Substitutions in a minibinder against an AraC effector-binding domain-containing protein

The site on this target, an AraC effector-binding domain-containing protein from an Armatimonadota bacterium, posed a problem of mixed chemistry. Aromatic and aliphatic side chains on helices and strands lay beside loops bearing polar and charged groups, and a 70-residue minibinder had to accommodate both. All structures and effects described here came from computation, not from experimental measurement.

Target sequence: MATPEIVEHRGLTVVGVEFPDASEKPHLTPYVWATLAARIGDIPNLVDPHLLYGIWYRKPDAVRPSYLVGVEVSHVATLPRGVAPRVIIAGSFVRAIHRGDVARIGETYAAIKHWMRWKDVEPRETATFEVYNTRQRITDEYEVAIHEPVT

Starting binder sequence: MLTDEELREKVFNYAKKILKKVFGEDVEVEYNPKSPLAVIVKKNGKKISLLYKDILLMPREDLKKALGED

In silico complex, binder last:
Amino acid sequence: MATPEIVEHRGLTVVGVEFPDASEKPHLTPYVWATLAARIGDIPNLVDPHLLYGIWYRKPDAVRPSYLVGVEVSHVATLPRGVAPRVIIAGSFVRAIHRGDVARIGETYAAIKHWMRWKDVEPRETATFEVYNTRQRITDEYEVAIHEPVT
Amino acid sequence: MLTDEELREKVFNYAKKILKKVFGEDVEVEYNPKSPLAVIVKKNGKKISLLYKDILLMPREDLKKALGED
């Protein structure tokens, strides 16, 4: 893992397929990606088909965070059934790169959380997002850019 | 209502169908014992791990490069 850094990031409008059971059933994430794949051709205003997003967010009164897999759009128009928008608010994020097996991404999240505590960096109560660039190698050297929102 | 295992099998078979269309019917596709998010793809002595999201969502031209140009 490269050293985390604090970055300013623009806002994003992402549309995609929700997976509320992601933290409990990560082994089913491929099914959610398949659902997105079946609908992506009907998503208007797509910015870059090579950039895929994973978004962790918490609905009001939810015990556990929800996950959405999706693509950035320049603006929301009519969406196919089962595709919902989520907005990432512009601001400060801790950015860290997970390298290697995507199934081990939880280890990188734990390292970020430890680094933030060690650096006395405070989290914001807003969505975390992950950027997957399909132009990269498709081997175990795959890079995932994790963005944890901070104050 | 499909079980978790039935959903996994359904996605695996769909990914395999795409891979056979891209790489030919002689490509071998196996579950990746190290990752539930990926499959093992074998053809002509080459072996790689490919993520389901890439198989399902990457443009076919880019996917074809994963096993080399031949």

In the starting model, binder D4, L7 and V11 in helix 1 lay along the target between K25 and Y31, and binder loop residue L37 reached target P30, V102 and A103. Binder strand 3 met target I138 and Y142, while K53, L56 and L57 in binder helix 2 gathered around target W33. Each step made substitutions in the baseline, the best binder up to that point, and was judged against it.

Step 1. For the V11I, L51V and K53H variant, predicted binding persisted essentially unchanged. I11 in helix 1 still lay against target P30 and Y31, and V51 in strand 3 against target Y142. H53 in helix 2 kept the lysine's aromatic neighbours and its hydrogen bond to target Y142, and also reached target L52. The new side chains apparently did much the same work as the old, and were not carried forward.

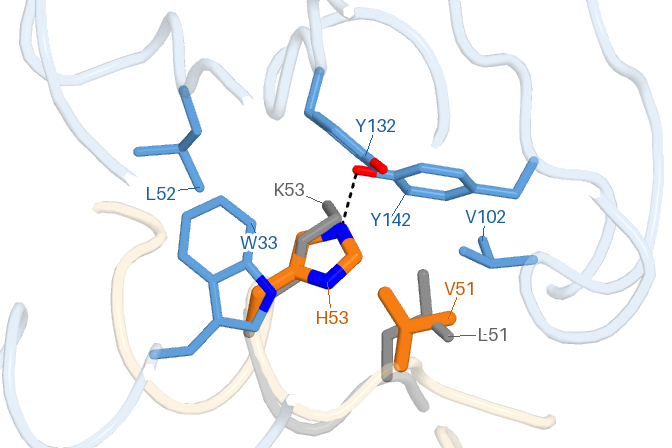
K53H and L51V near target W33, L52, Y132 and Y142, with old side chains in gray, new ones in orange and target residues in blue. Dashes in these pictures mark polar contacts in a single prediction; the description keeps to bonds found in a majority of the models.

Step 2. Judged against the baseline, V11L with S35R conferred diminished predicted binding. L11 kept the valine's partners. Loop residue S35 had only grazed target D101, whereas R35 formed salt bridges with target D140 and E141. Elsewhere, however, binder D4 lost its salt bridge to target K25 and its contact with L28, and binder P36 left target H27. These losses may have outweighed the new ion pairs, and the baseline stood.

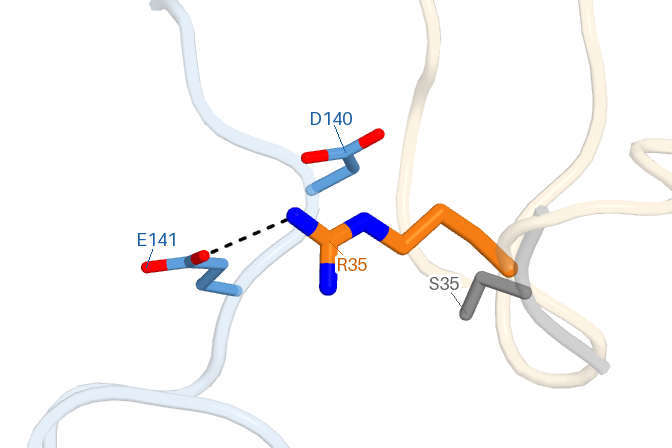
S35R beside target D140 and E141, with the old binder laid onto the new pose.

Step 3. P36Y appeared to improve binding in the model. The loop proline had touched only target H27, while tyrosine covered P26 as well, plausibly because its ring offered a broader surface. Binder V11 also gained target A34 and binder L37 gained target W33, although the salt bridge from binder D4 to target K25 was lost. P36Y entered the baseline.

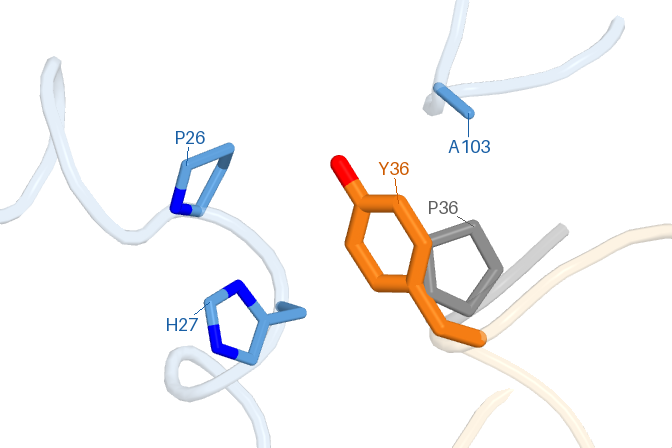
P36Y with target P26, H27 and A103.

Step 4. V11Y, L37M and D54Y left the design a much weaker predicted binder. Y11 retained target P30 but lost Y31 and A34, and M37 exchanged the leucine's contacts with target P30, W33, V102 and A103 for Y142. In helix 2, Y54 lay against target Y132, T134 and Y142, without the aspartate's hydrogen bond to Y142. The binder shifted as a whole, so no single substitution could be blamed, and the variant was discarded.

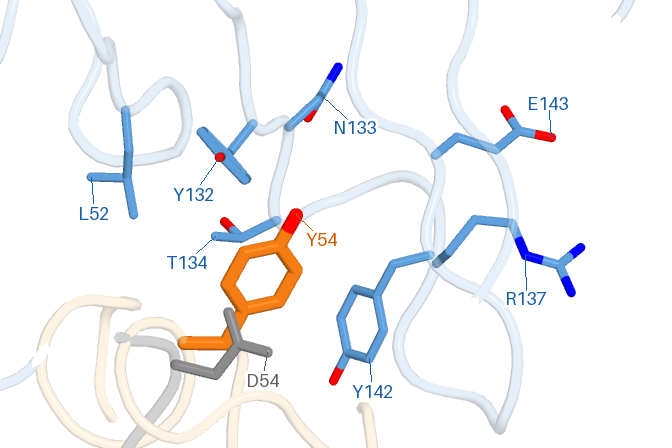
D54Y among target Y132, T134 and Y142.

Step 5. In terms of computed binding, the L7I, E9K and L56F variant was improved. In helix 1, I7 added target L28 to the leucine's contact with Y31, while position 9 had no persistent partner before or after. F56 in helix 2 met target W33 and A34 as leucine had, perhaps fitting the tryptophan better with its flat ring. Binder D4 also recovered its salt bridge to target K25. All three substitutions were carried forward, their separate contributions unresolved by this step.

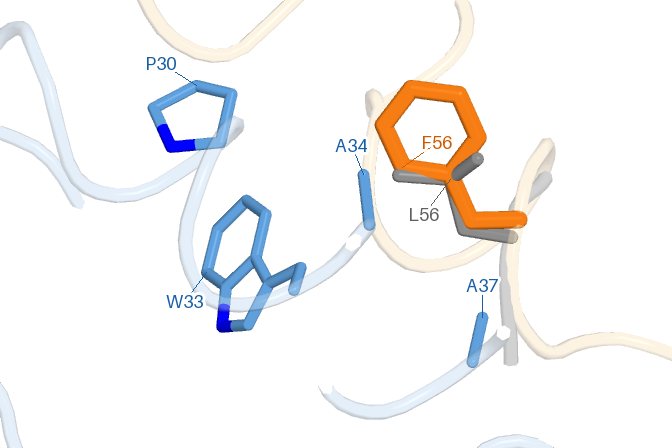
L56F beside target P30, W33, A34 and A37.

Step 6. Our model suggested that Y14H did not appreciably affect recognition of the target. The tyrosine in helix 1 had rested on target A34, which the smaller histidine scarcely reached. That contact therefore seemed to contribute little, and Y14 was retained.

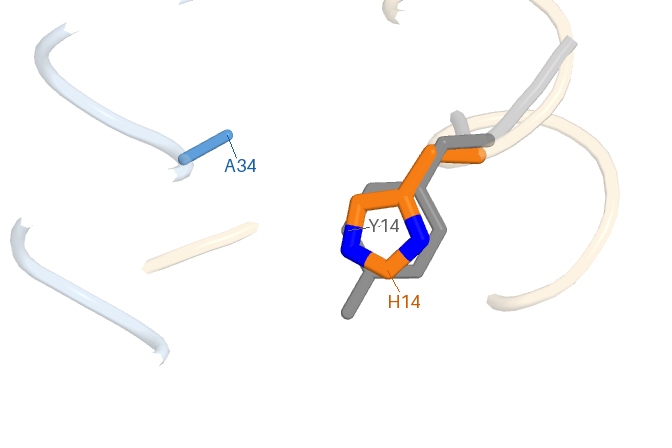
Y14H next to target A34.

Step 7. For the F56R and L57M variant, modelled binding deteriorated. R56 kept target A34 but lost W33, and M57 kept target L36, A37 and L52 but likewise lost W33. Binder K53 also lost its packing against target Y142. Withdrawing two helix 2 side chains from the tryptophan's nonpolar surface was a likely cause, and neither substitution was kept.

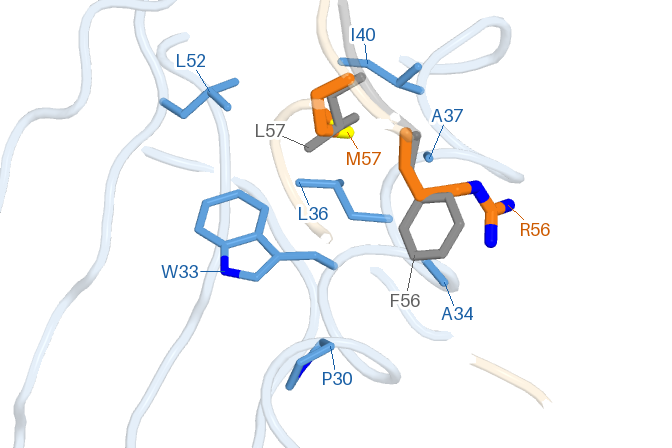
F56R and L57M with target W33, A34, L36, A37 and L52.

Step 8. Relative to the baseline, L37V, S49A and L57N conferred weaker predicted binding. The shorter V37 held only target A103, giving up P30, W33 and V102, while position 49 in strand 3 remained marginal. N57 hydrogen-bonded to the backbone of target W33 and A37 but lost the leucine's packing against W33 and L36. The polar bonds probably failed to repay the nonpolar contact lost at the two positions, and the baseline stood.

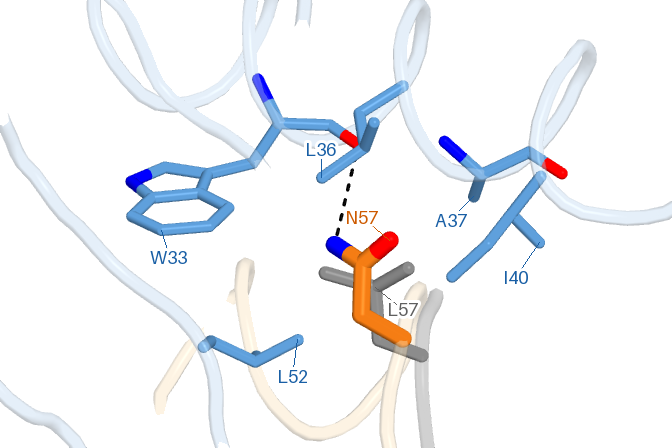
L57N among target W33, L36, A37, I40 and L52.

Step 9. L50Y with K53R appeared to have little effect on computed binding. L50 in strand 3 had touched target I138, whereas Y50 found no steady partner. R53 kept target W33 and Y132 and gained L52, but lost Y142 and the hydrogen bond to it. Either these changes were minor or they offset each other, and the pair was not adopted.

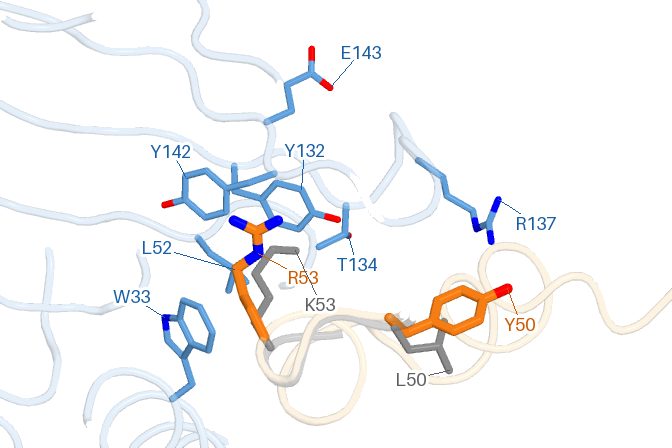
K53R and L50Y with target W33, L52, Y132 and Y142.

Step 10. D62N left the design an about equally good binder in the prediction. The aspartate in helix 3 had no stable contact in this baseline, and asparagine formed a hydrogen bond to the backbone of target R135. Such a bond may gain little when it merely replaces bonds to water. D62 was retained.

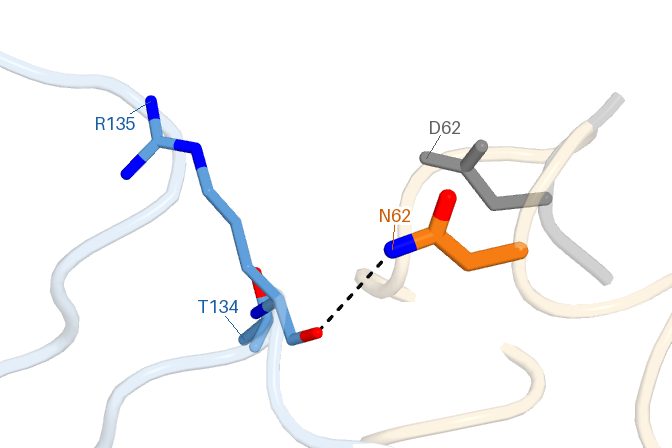
D62N near target T134 and R135.

Step 11. In predicted binding, the L50I variant was essentially unchanged. Isoleucine lay against target I138 as leucine had, suggesting that this contact was indifferent to where the side chain branched. The baseline kept L50.

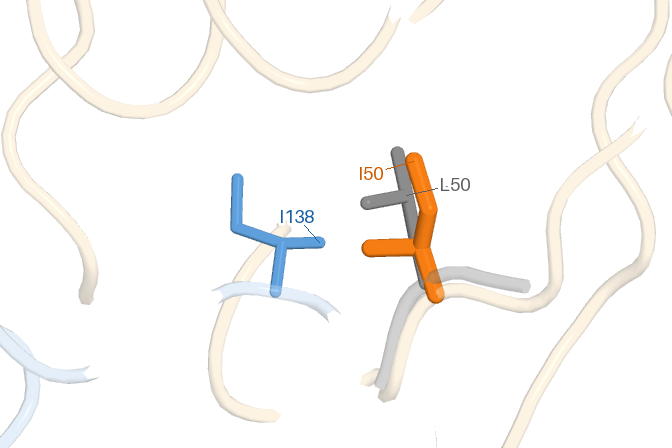
L50I beside target I138.

Step 12. Our model suggested that D4Q with F56I severely hindered recognition of the target. The variant could not be placed reliably, so its contacts were unknown. D4 had formed a salt bridge with target K25 and a hydrogen bond to H27, and F56 had covered target W33 and A34. Removing the charge, the aromatic ring or both could have been responsible, and the variant was discarded.

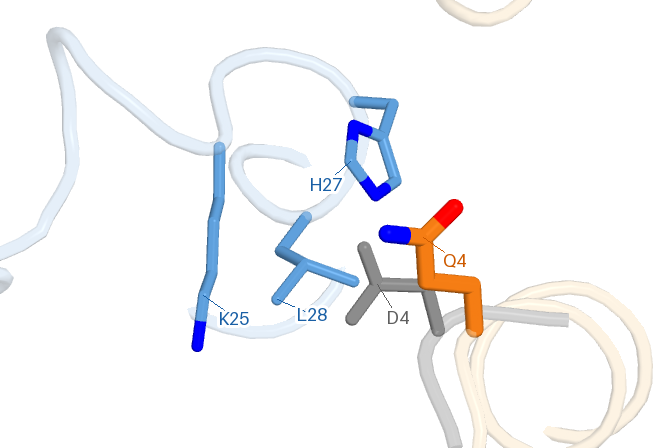
D4Q with target K25, H27 and L28.

Step 13. For the S35A and L50Y variant, binding was predicted to deteriorate. A35 lost the serine's faint contact with target D101, and Y50 again failed to engage target I138. Because L50Y had been tolerated alongside K53R, that loss alone did not explain the result. The baseline stood.

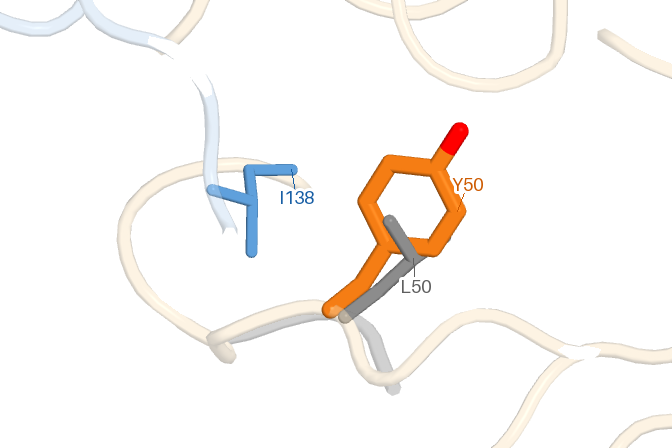
L50Y and target I138.

Step 14. Judged against the baseline, Y36K with D54Y conferred improved predicted binding. K36 kept target H27 but released P26. D54 had only brushed target T134 and Y142, whereas Y54 lay against both and against Y132. Binder S49 gained backbone hydrogen bonds to target D140 and Y142, and binder L51 reached target V102, although binder K53 lost its hold on target Y142. Tyrosine plausibly suited this aromatic patch, but D54Y had also been part of the unfavorable step 4, so its companions evidently mattered. Both substitutions entered the baseline.

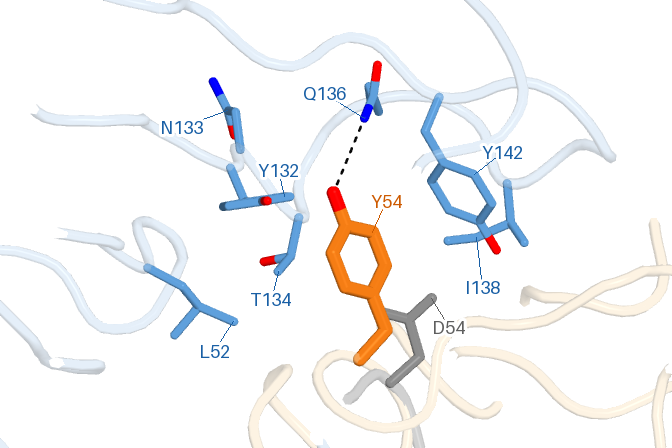
D54Y with target Y132, T134, I138 and Y142.

Step 15. I7T, K34E and M58H appeared to impair modelled binding greatly. T7 still met target L28 and Y31, and loop position 34 still only skirted target D101. H58 kept the loop methionine's partners, target T134 and I138, and added a hydrogen bond to the T134 backbone. Elsewhere, binder S49 lost its bond to target D140, binder K53 left target L52, and binder Y54 left target Y132. Greater polarity at two nonpolar contacts, or a new acid near target D101, may have contributed. None was kept.

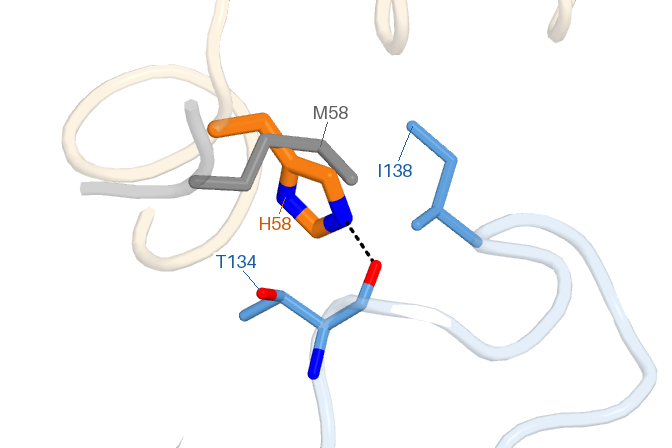
M58H beside target T134 and I138.

Step 16. L57Q with P59H left the design a far weaker predicted binder. Q57 kept most of the leucine's neighbours and hydrogen-bonded to the backbone of target W33, but lost I40. Loop residue P59 had rested on target P49 and H50, whereas H59 hardly reached H50. Burying an amide in a hydrophobic pocket and removing a rigid proline were both plausible costs, and the baseline stood.

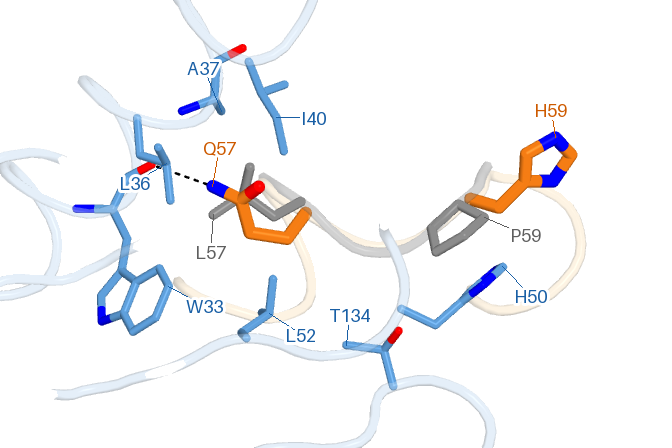
L57Q and P59H with target W33, L36, I40, H50 and L52.

Step 17. In computed binding, the K36Q, I48A and L57P variant was strongly impaired. Q36 retained target H27, and A48 in strand 3 traded glancing contacts with target I138 and D140 for T139. P57 lost target L36 and I40, and proline, which lacks a backbone amide hydrogen, may also have disturbed helix 2. The variant was discarded.

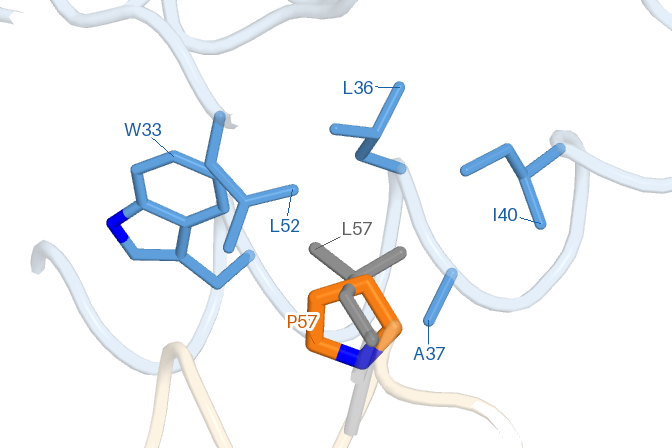
L57P among target W33, L36, A37, I40 and L52.

Step 18. Our model suggested that F56L greatly hindered recognition of the target. Leucine touched target W33 and A34 just as phenylalanine had, so the identity of the partners did not explain the drop. This lone reversal of a step 5 substitution did isolate the importance of F56 in this baseline, probably reflecting a broader fit of its ring against the tryptophan. F56 was retained.

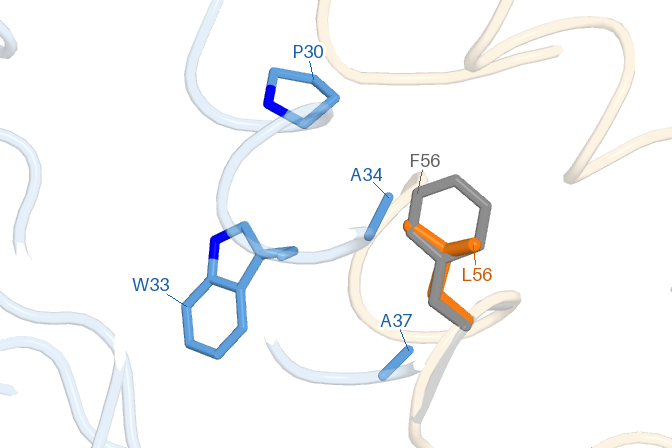
F56L beside target P30, W33, A34 and A37.

The best design was that of step 14, which differed from the start by L7I, E9K, P36K, D54Y and L56F. It was predicted to bind far better than the starting design, and its interface was modelled with confidence.

Final binder sequence: MLTDEEIRKKVFNYAKKILKKVFGEDVEVEYNPKSKLAVIVKKNGKKISLLYKYIFLMPREDLKKALGED

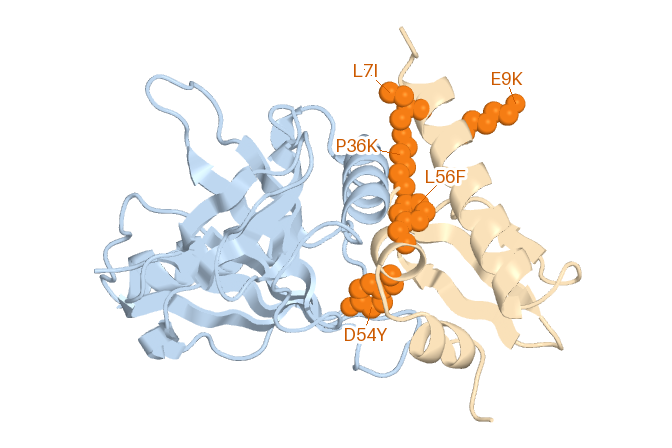
The whole final complex, with the target in pale blue, the binder in pale orange and side chains that differ from the start as orange spheres.

Overall, the predictions favored nonpolar coverage of target W33 and its surroundings by binder helix 2. Phenylalanine at position 56 had the most direct support. Leucine at 57 filled the pocket formed by target W33, L36, A37, I40 and L52, and every variant replacing it fared worse, although each carried other substitutions. Tyrosine at 54, facing target Y132, T134 and Y142, was favored together with lysine at 36 and came with new backbone hydrogen bonds from strand 3.

Around this core, the favored binder kept aspartate at 4 opposite target K25, aliphatic residues at 7 and 11 against target L28, P30 and Y31, and leucine at 37 reaching target V102 and A103. Binder M58 and P59 covered the adjoining target loops. These preferences were inferred from combined substitutions and were less certain. Binder positions 14, 50, 51, 53 and 62 each tolerated at least one alternative. The predictions argued against polar residues or proline at 57, against losing the ring at 56, and against gaining a salt bridge or hydrogen bond at the expense of established hydrophobic packing.